The binder covers a broad, mostly helical surface of 3-deoxy-manno-octulosonate cytidylyltransferase from Neisseriaceae, where aromatic and aliphatic side chains lie among charged ones. It is an 80-residue minibinder that meets the target with its loops and parts of three helices.

Target sequence: MTDLRHLSRKEQKLLADVALLVQNDDQEFNYEMLKAAAPDEASGEFWFRMAETLSTLPPNRSLDLRLNGGRLTVAVSILSVLLQDNPEVPQLWAQKVIALNYLAHGHQTRALGLAQQADKAAEANEEEYLAKTLSQNLLSTLKDALERFPEDTWFAEMRDDAWKHFGAEQVV

Starting binder: MKFNFNIDDFKTIEELEDYIDEKLEEIDDILKNSDDKEEIKEALKILEILKKMRYPKEDILEPGKGRTSEKELEEKLKNQ

In silico complex, binder last:
């Protein structure tokens, strides 16, 4: 458990409240709602911990990708903003990779499942398009992280895994 | 073999993983015991689909394993 004592009480309370909502898995999230709830001068670390919380997928949780995908998308948005000013912080890149990996896998799994159902071809194609888009974003994020942290074995392993898992359509 | 699959039948990732494991056992049985070349060919196709459906294990995706310590992270982001 990361020590958050240096964050304000309002920051700590909002993080705790969101963590409970993520565990219940019934809440829609969007970035504008979180910005409105957050203190006006919320720190970069608060926003990183929010993204970390939003990108959590506990083992026994809902397979409903619309709810989980929404909070994962918000996490990616938060991290993209943080990276604009803090590209030297490898934990921001790592968390964005985690969120994109979950999103791409979820949409690919849904696409493959829908493709097995006779009347779901249009929905399967929509999910496949999303999975392809997200996997390309994931690979691009990993490329950029490796340019900045070329000796980081975790980013290299994640790139190799992502290429192996999502790159089959681009490799003959 | 054909597998009947409806993604909406699964409430959790664990339920999906259990289904995948069950089908992998069926595929293993077909590959060992079937004389039907078309059944074997279909089983191999389904095997490739099931391999792509697995979610990443969370211990591989643990955040915060970068080179910057937790204290360094706090300092770099404290002033944003």
């Amino acid at each position: 458990m990361t020590d958050l004592r240096h964050l304000s009480r309002k920051e700590q309370k909002l993080l705790a409240d969101v963590a409970l909502l993520v565990q219940n898995d019934d809440q829609e999230f969007n970035y504008e709602m979180l910005k409105a709830a957050a203190p006006d001068e919320a720190s970069g670390e608060f926003w990183f911990r929010m993204a970390e919380t939003l990108s959590t997928l506990p083992p026994n949780r809902s397979l409903d990708l619309r709810l989980n995908g929404g909070r994962l998308t918000v996490a990616v948005s938060i991290l993209s903003v943080l990276l604009q000013d803090n590209p030297e912080v490898p934990q921001l890149w790592a968390q964005k990779v985690i969120a994109l990996n979950y999103l791409a896998h979820g949409h690919q799994t849904r696409a493959l499942g829908l493709a097995q159902q006779a009347d779901k071809a249009a929905e399967a194609n929509e999910e496949e398009y999303l999975a392809k888009t997200l996997s390309q974003n994931l690979l691009s994020t990993l490329k950029d992280a490796l340019e900045r942290f070329p000796e980081d074995t975790w980013f290299a392993e994640m790139r190799d895994d992502a290429w192996k898992h999502f790159g089959a359509e681009q490799v003959v | 073999m054909k597998f009947n699959f409806n993604i909406d039948d699964f409430k959790t990732i664990e339920e999906l993983e259990d289904y995948i494991d069950e089908k992998l056992e069926e595929i293993d049985d077909i590959l060992k015991n079937s004389d039907d070349k078309e059944e074997i060919k279909e089983a191999l196709k389904i095997l490739e689909i099931l391999k792509k459906m697995r979610y990443p294990k969370e211990d591989i995706l643990e955040p915060g394993k970068g080179r910057t310590s937790e204290k360094e992270l706090e300092e770099k982001l404290k002033n944003q």

All structures and outcomes here are a model's predictions, plausible but untested by experiment. Each candidate adds swaps to the best design so far, initially the starting binder, and is compared with it. Swaps always name binder residues.

The first candidate combines M53F and E70K, and it ranks worse. At the end of helix 2, F53 keeps methionine's packing against target T109 and L112 and reaches G113, but the backbone hydrogen bond to T109 disappears. In helix 3, E70 forms a salt bridge with target R49, whereas K70 only rests against target T2. Placing a positive charge near arginine is a plausible cost, though either swap could be responsible.

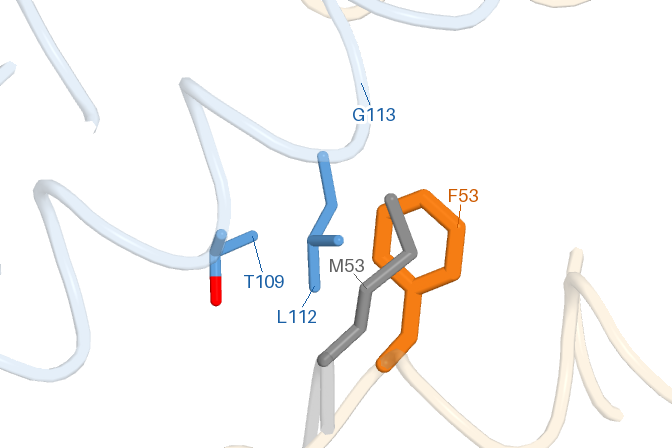
M53F beside target T109, L112 and G113, with the old side chain gray, the new one orange and target residues blue. Only one of the repeated predictions is pictured each time, with dashes for its possible hydrogen bonds; a bond that most other predictions lack is treated as absent in the text.

D8N with L16M is predicted to destabilize the complex. Binder D8, in the N-terminal loop, pairs with target R110, and L16 in helix 1 packs against target L63. Asparagine removes the charge that salt bridge needs, but the model cannot place this variant reliably, so its contacts are unknown.

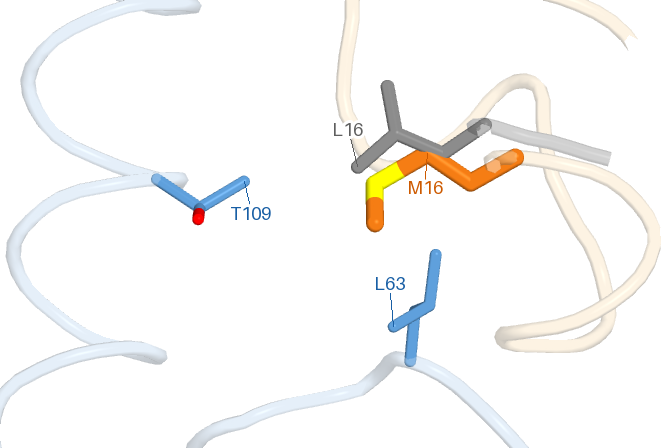
L16M near target L63 and T109.

Pairing F3Q with L16I gives a large predicted loss. Binder F3 lies against target Q116 and L16 against target L63. One swap makes a hydrophobic residue polar and the other puts a β-branched residue in a helix. Either might hurt, but no dependable pose emerges to show how.

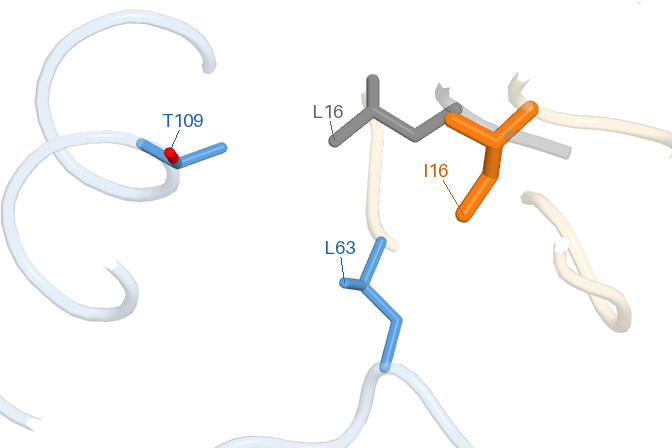
L16I near target L63 and T109, with the variant laid onto the earlier design's pose.

With I7V and D8A, the binder is less likely to bind, by the model. Valine has less reach than I7, which touches target L114, and alanine cannot pair with target R110. The pose is uncertain, but both candidates lacking D8 fare worse, which suggests its charge matters without proving it.

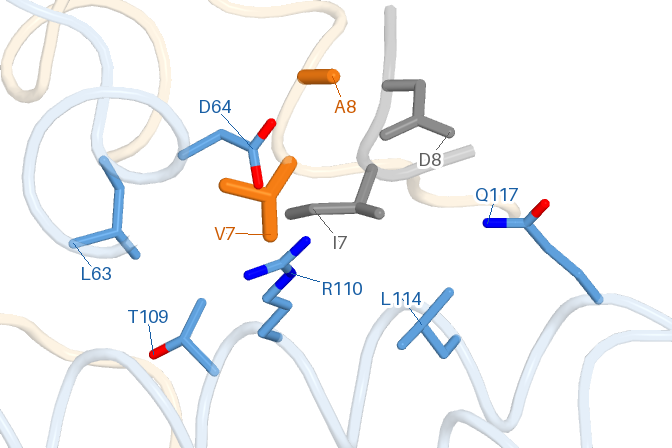
I7V and D8A near target T109, R110, L114 and Q117.

Y55F and E62S, both in the long loop after helix 2, leave the ranking about level. F55 keeps tyrosine's contacts with target H105 and G106 and adds target L63. S62 makes a backbone hydrogen bond to target W154, where E62 has no steady partner. Binder I7 loses target L114, perhaps offsetting these additions. Neither swap is kept.

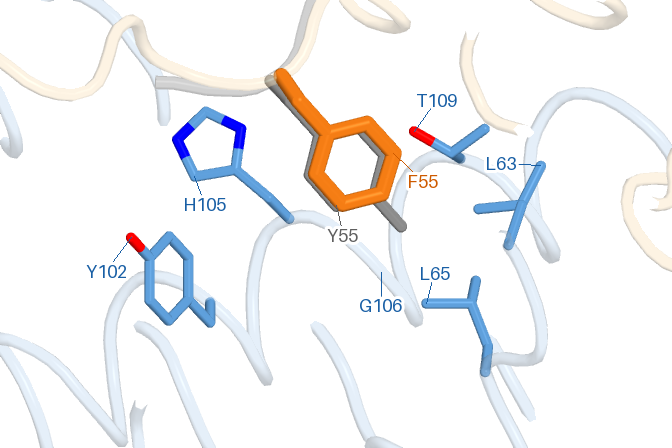
Y55F among target L63, Y102, H105, G106 and T109.

A candidate carrying M53I and E58F ranks worse. Binder M53 lies along target T109 and L112, a fit that branched isoleucine may not reproduce, while E58 in the long loop has no stable contact. The variant's placement is too uncertain to settle the cause.

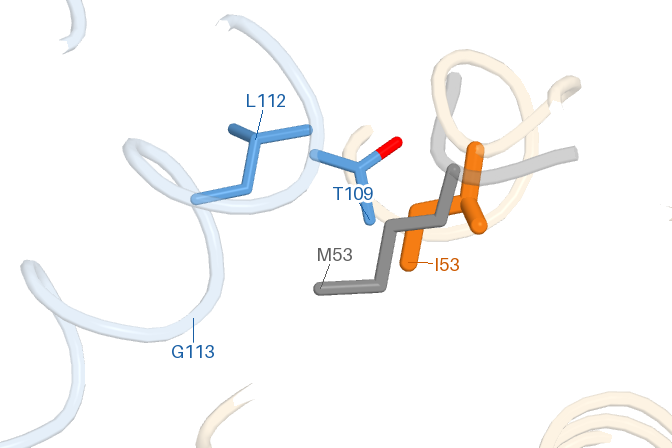
M53I beside target T109, L112 and G113.

Q80E alone makes no clear difference and is not carried forward. The binder's C-terminal glutamine only grazes target G44 and N86. Glutamate packs against N86 but brings negative charge close to target D85, and the two effects may cancel.

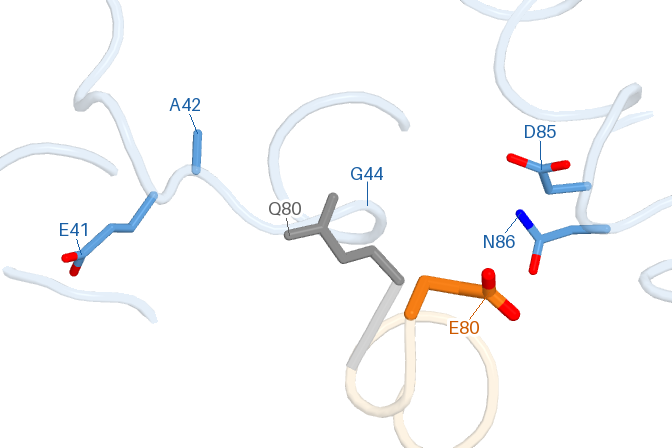
Q80E near target G44, D85 and N86.

I60R, in the long loop, is predicted to stabilize the complex. Isoleucine contributes a backbone hydrogen bond to target W154; arginine instead forms a salt bridge with target D161. Binder E58 also gains contact with target R61, and binder L61 with target N101. A long, positive side chain appears well suited to this acidic patch, and this becomes the best design so far.

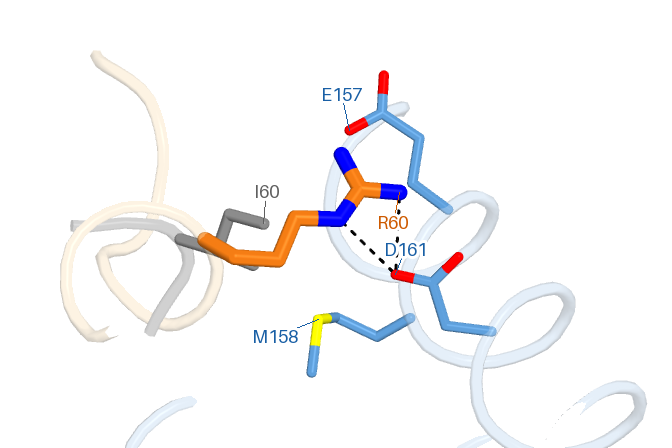
I60R beside target E157, M158 and D161.

Adding I13K and L16M makes the design rank far worse. Both original helix 1 residues pack against target L63, and I13 also touches target R61 and bonds to its backbone. Lysine would put charge beside a leucine and an arginine, a likely mismatch, although the model finds no reliable arrangement to confirm this.

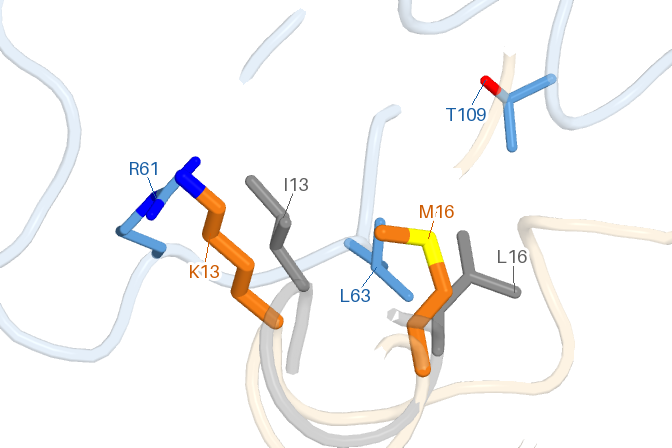
I13K and L16M near target R61, L63 and T109, with the variant laid onto the earlier design's pose.

The combination of L61I and K76M is a predicted loss. In the long loop, binder L61 packs against target N101, Y102 and M158, but isoleucine touches I98 instead, and binder Y55 loses target H105. In helix 3, M76 retains lysine's contact with target V89 and adds E88. The altered loop packing seems the likelier cost.

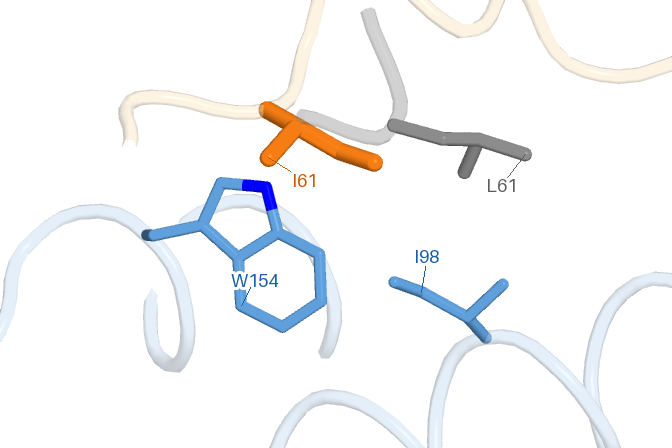
L61I near target I98 and W154, with the old binder laid onto the new pose.

Y55F together with E62D ranks better, and both are carried forward. In this background, either ring at position 55 packs against target L63, H105, G106 and T109, and either acid at 62 makes a backbone hydrogen bond to target W154. These unchanged contacts do not explain the gain. Y55F gave no clear benefit with E62S, but that design also lacked R60, so E62D cannot be credited alone.

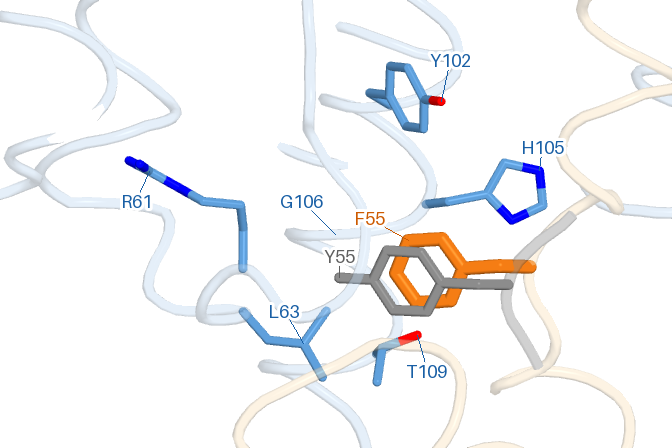
Y55F among target R61, L63, Y102, H105, G106 and T109.

F5S with L61W is predicted to destabilize the complex substantially. In the N-terminal loop, S5 keeps phenylalanine's contacts with target G113 and Q116 and hydrogen-bonds to the G113 backbone. W61 leaves leucine's site at target N101 and Y102 for P90, Q91, A94 and W154. Binder R60 loses its salt bridge and D62 its hydrogen bond, suggesting that the bulky ring displaces the loop, though the smaller side chain at position 5 may also cost packing.

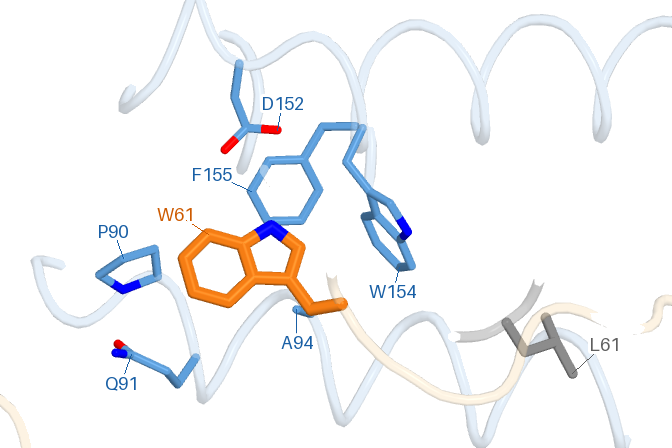
L61W near target P90, Q91, A94 and W154, with the old binder laid onto the new pose.

With F3L and R67Q, the design is more likely to bind, by the model, and becomes the best design so far. L3 packs against target Q116 as phenylalanine does. In the long loop, Q67 replaces arginine's salt bridge to target D152 with a hydrogen bond and gives up contact with target W154. Binder K52 regains a backbone hydrogen bond to target Q108. The contacts offer no clear reason for the gain, and neither swap is tested alone.

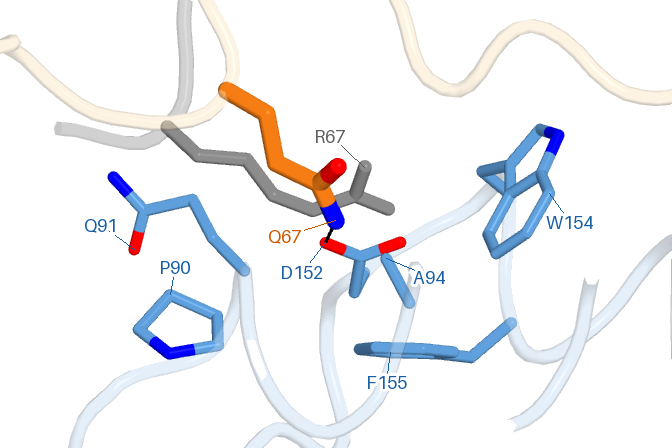
R67Q near target Q91, D152 and W154.

N6Q and L73M together bring a large predicted loss. Binder position 6 only brushes target Q117 with either amide, and M73 keeps leucine's packing against target F48 and Q91 while adding V89. Elsewhere, binder F5 loses target Q116, and I7 loses target G113 and its hydrogen bond to Q117. A loosened N-terminal loop may be the cause, but the trigger is unclear.

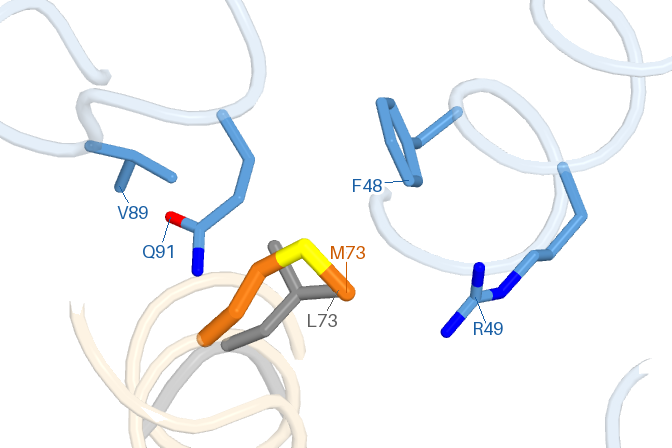
L73M among target F48, R49, V89 and Q91.

D59E leaves the ranking essentially unchanged and is not kept. Neither acid at this long-loop position touches the target steadily, so the extra length probably has nothing to act on.

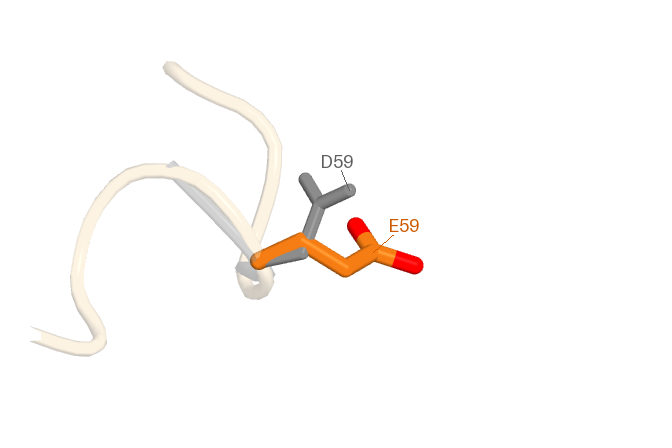
D59E, with no target residue close enough to be drawn.

Swapping T12S, just before helix 1, is also about neutral and is not adopted. Threonine packs against target N60, whereas serine only skims target R61 and L63. The methyl group seems to contribute little.

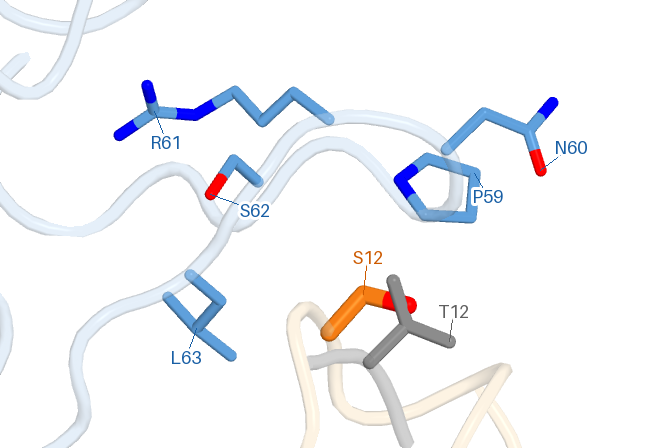
T12S near target N60, R61 and L63.

The best design overall carries F3L, Y55F, I60R, E62D and R67Q. It ranks far better than the starting binder, and the model is confident in its interface.

Final binder: MKLNFNIDDFKTIEELEDYIDEKLEEIDDILKNSDDKEEIKEALKILEILKKMRFPKEDRLDPGKGQTSEKELEEKLKNQ

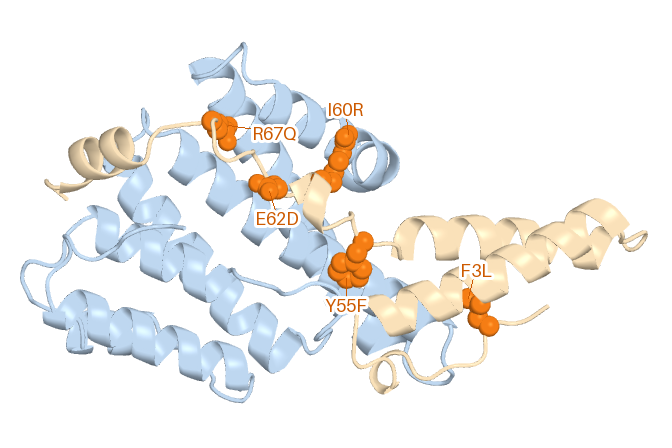
The whole final complex, with the target pale blue, the binder pale orange and side chains that differ from the start as orange spheres.

The predictions favor a long, positive side chain at binder position 60, where arginine pairs with target E157 and D161 in the final model. This is the only gain traced to a single swap. Next to it, they favor leucine at 61 against target N101, Y102 and M158, and an aromatic ring at 55 against target L63, H105, G106 and T109. D62, bonded through the backbone to target W154, and Q67, bonded to target D152, complete the loop's favored set.

Elsewhere, the favored design keeps hydrophobic binder residues at 3, 5 and 7 along target G113 to Q116, I13 and L16 on target L63, M53 on target T109 and L112, and L73 and L77 around target F48. Acids at binder positions 8 and 70 meet target R110 and R49. Removing those acids, making the hydrophobic positions polar, or reshaping the side chains at 16, 53, 61 and 73 all accompany predicted losses and are best avoided, though each comes paired with another swap. Conservative changes at binder positions 12, 59 and 80 make little predicted difference.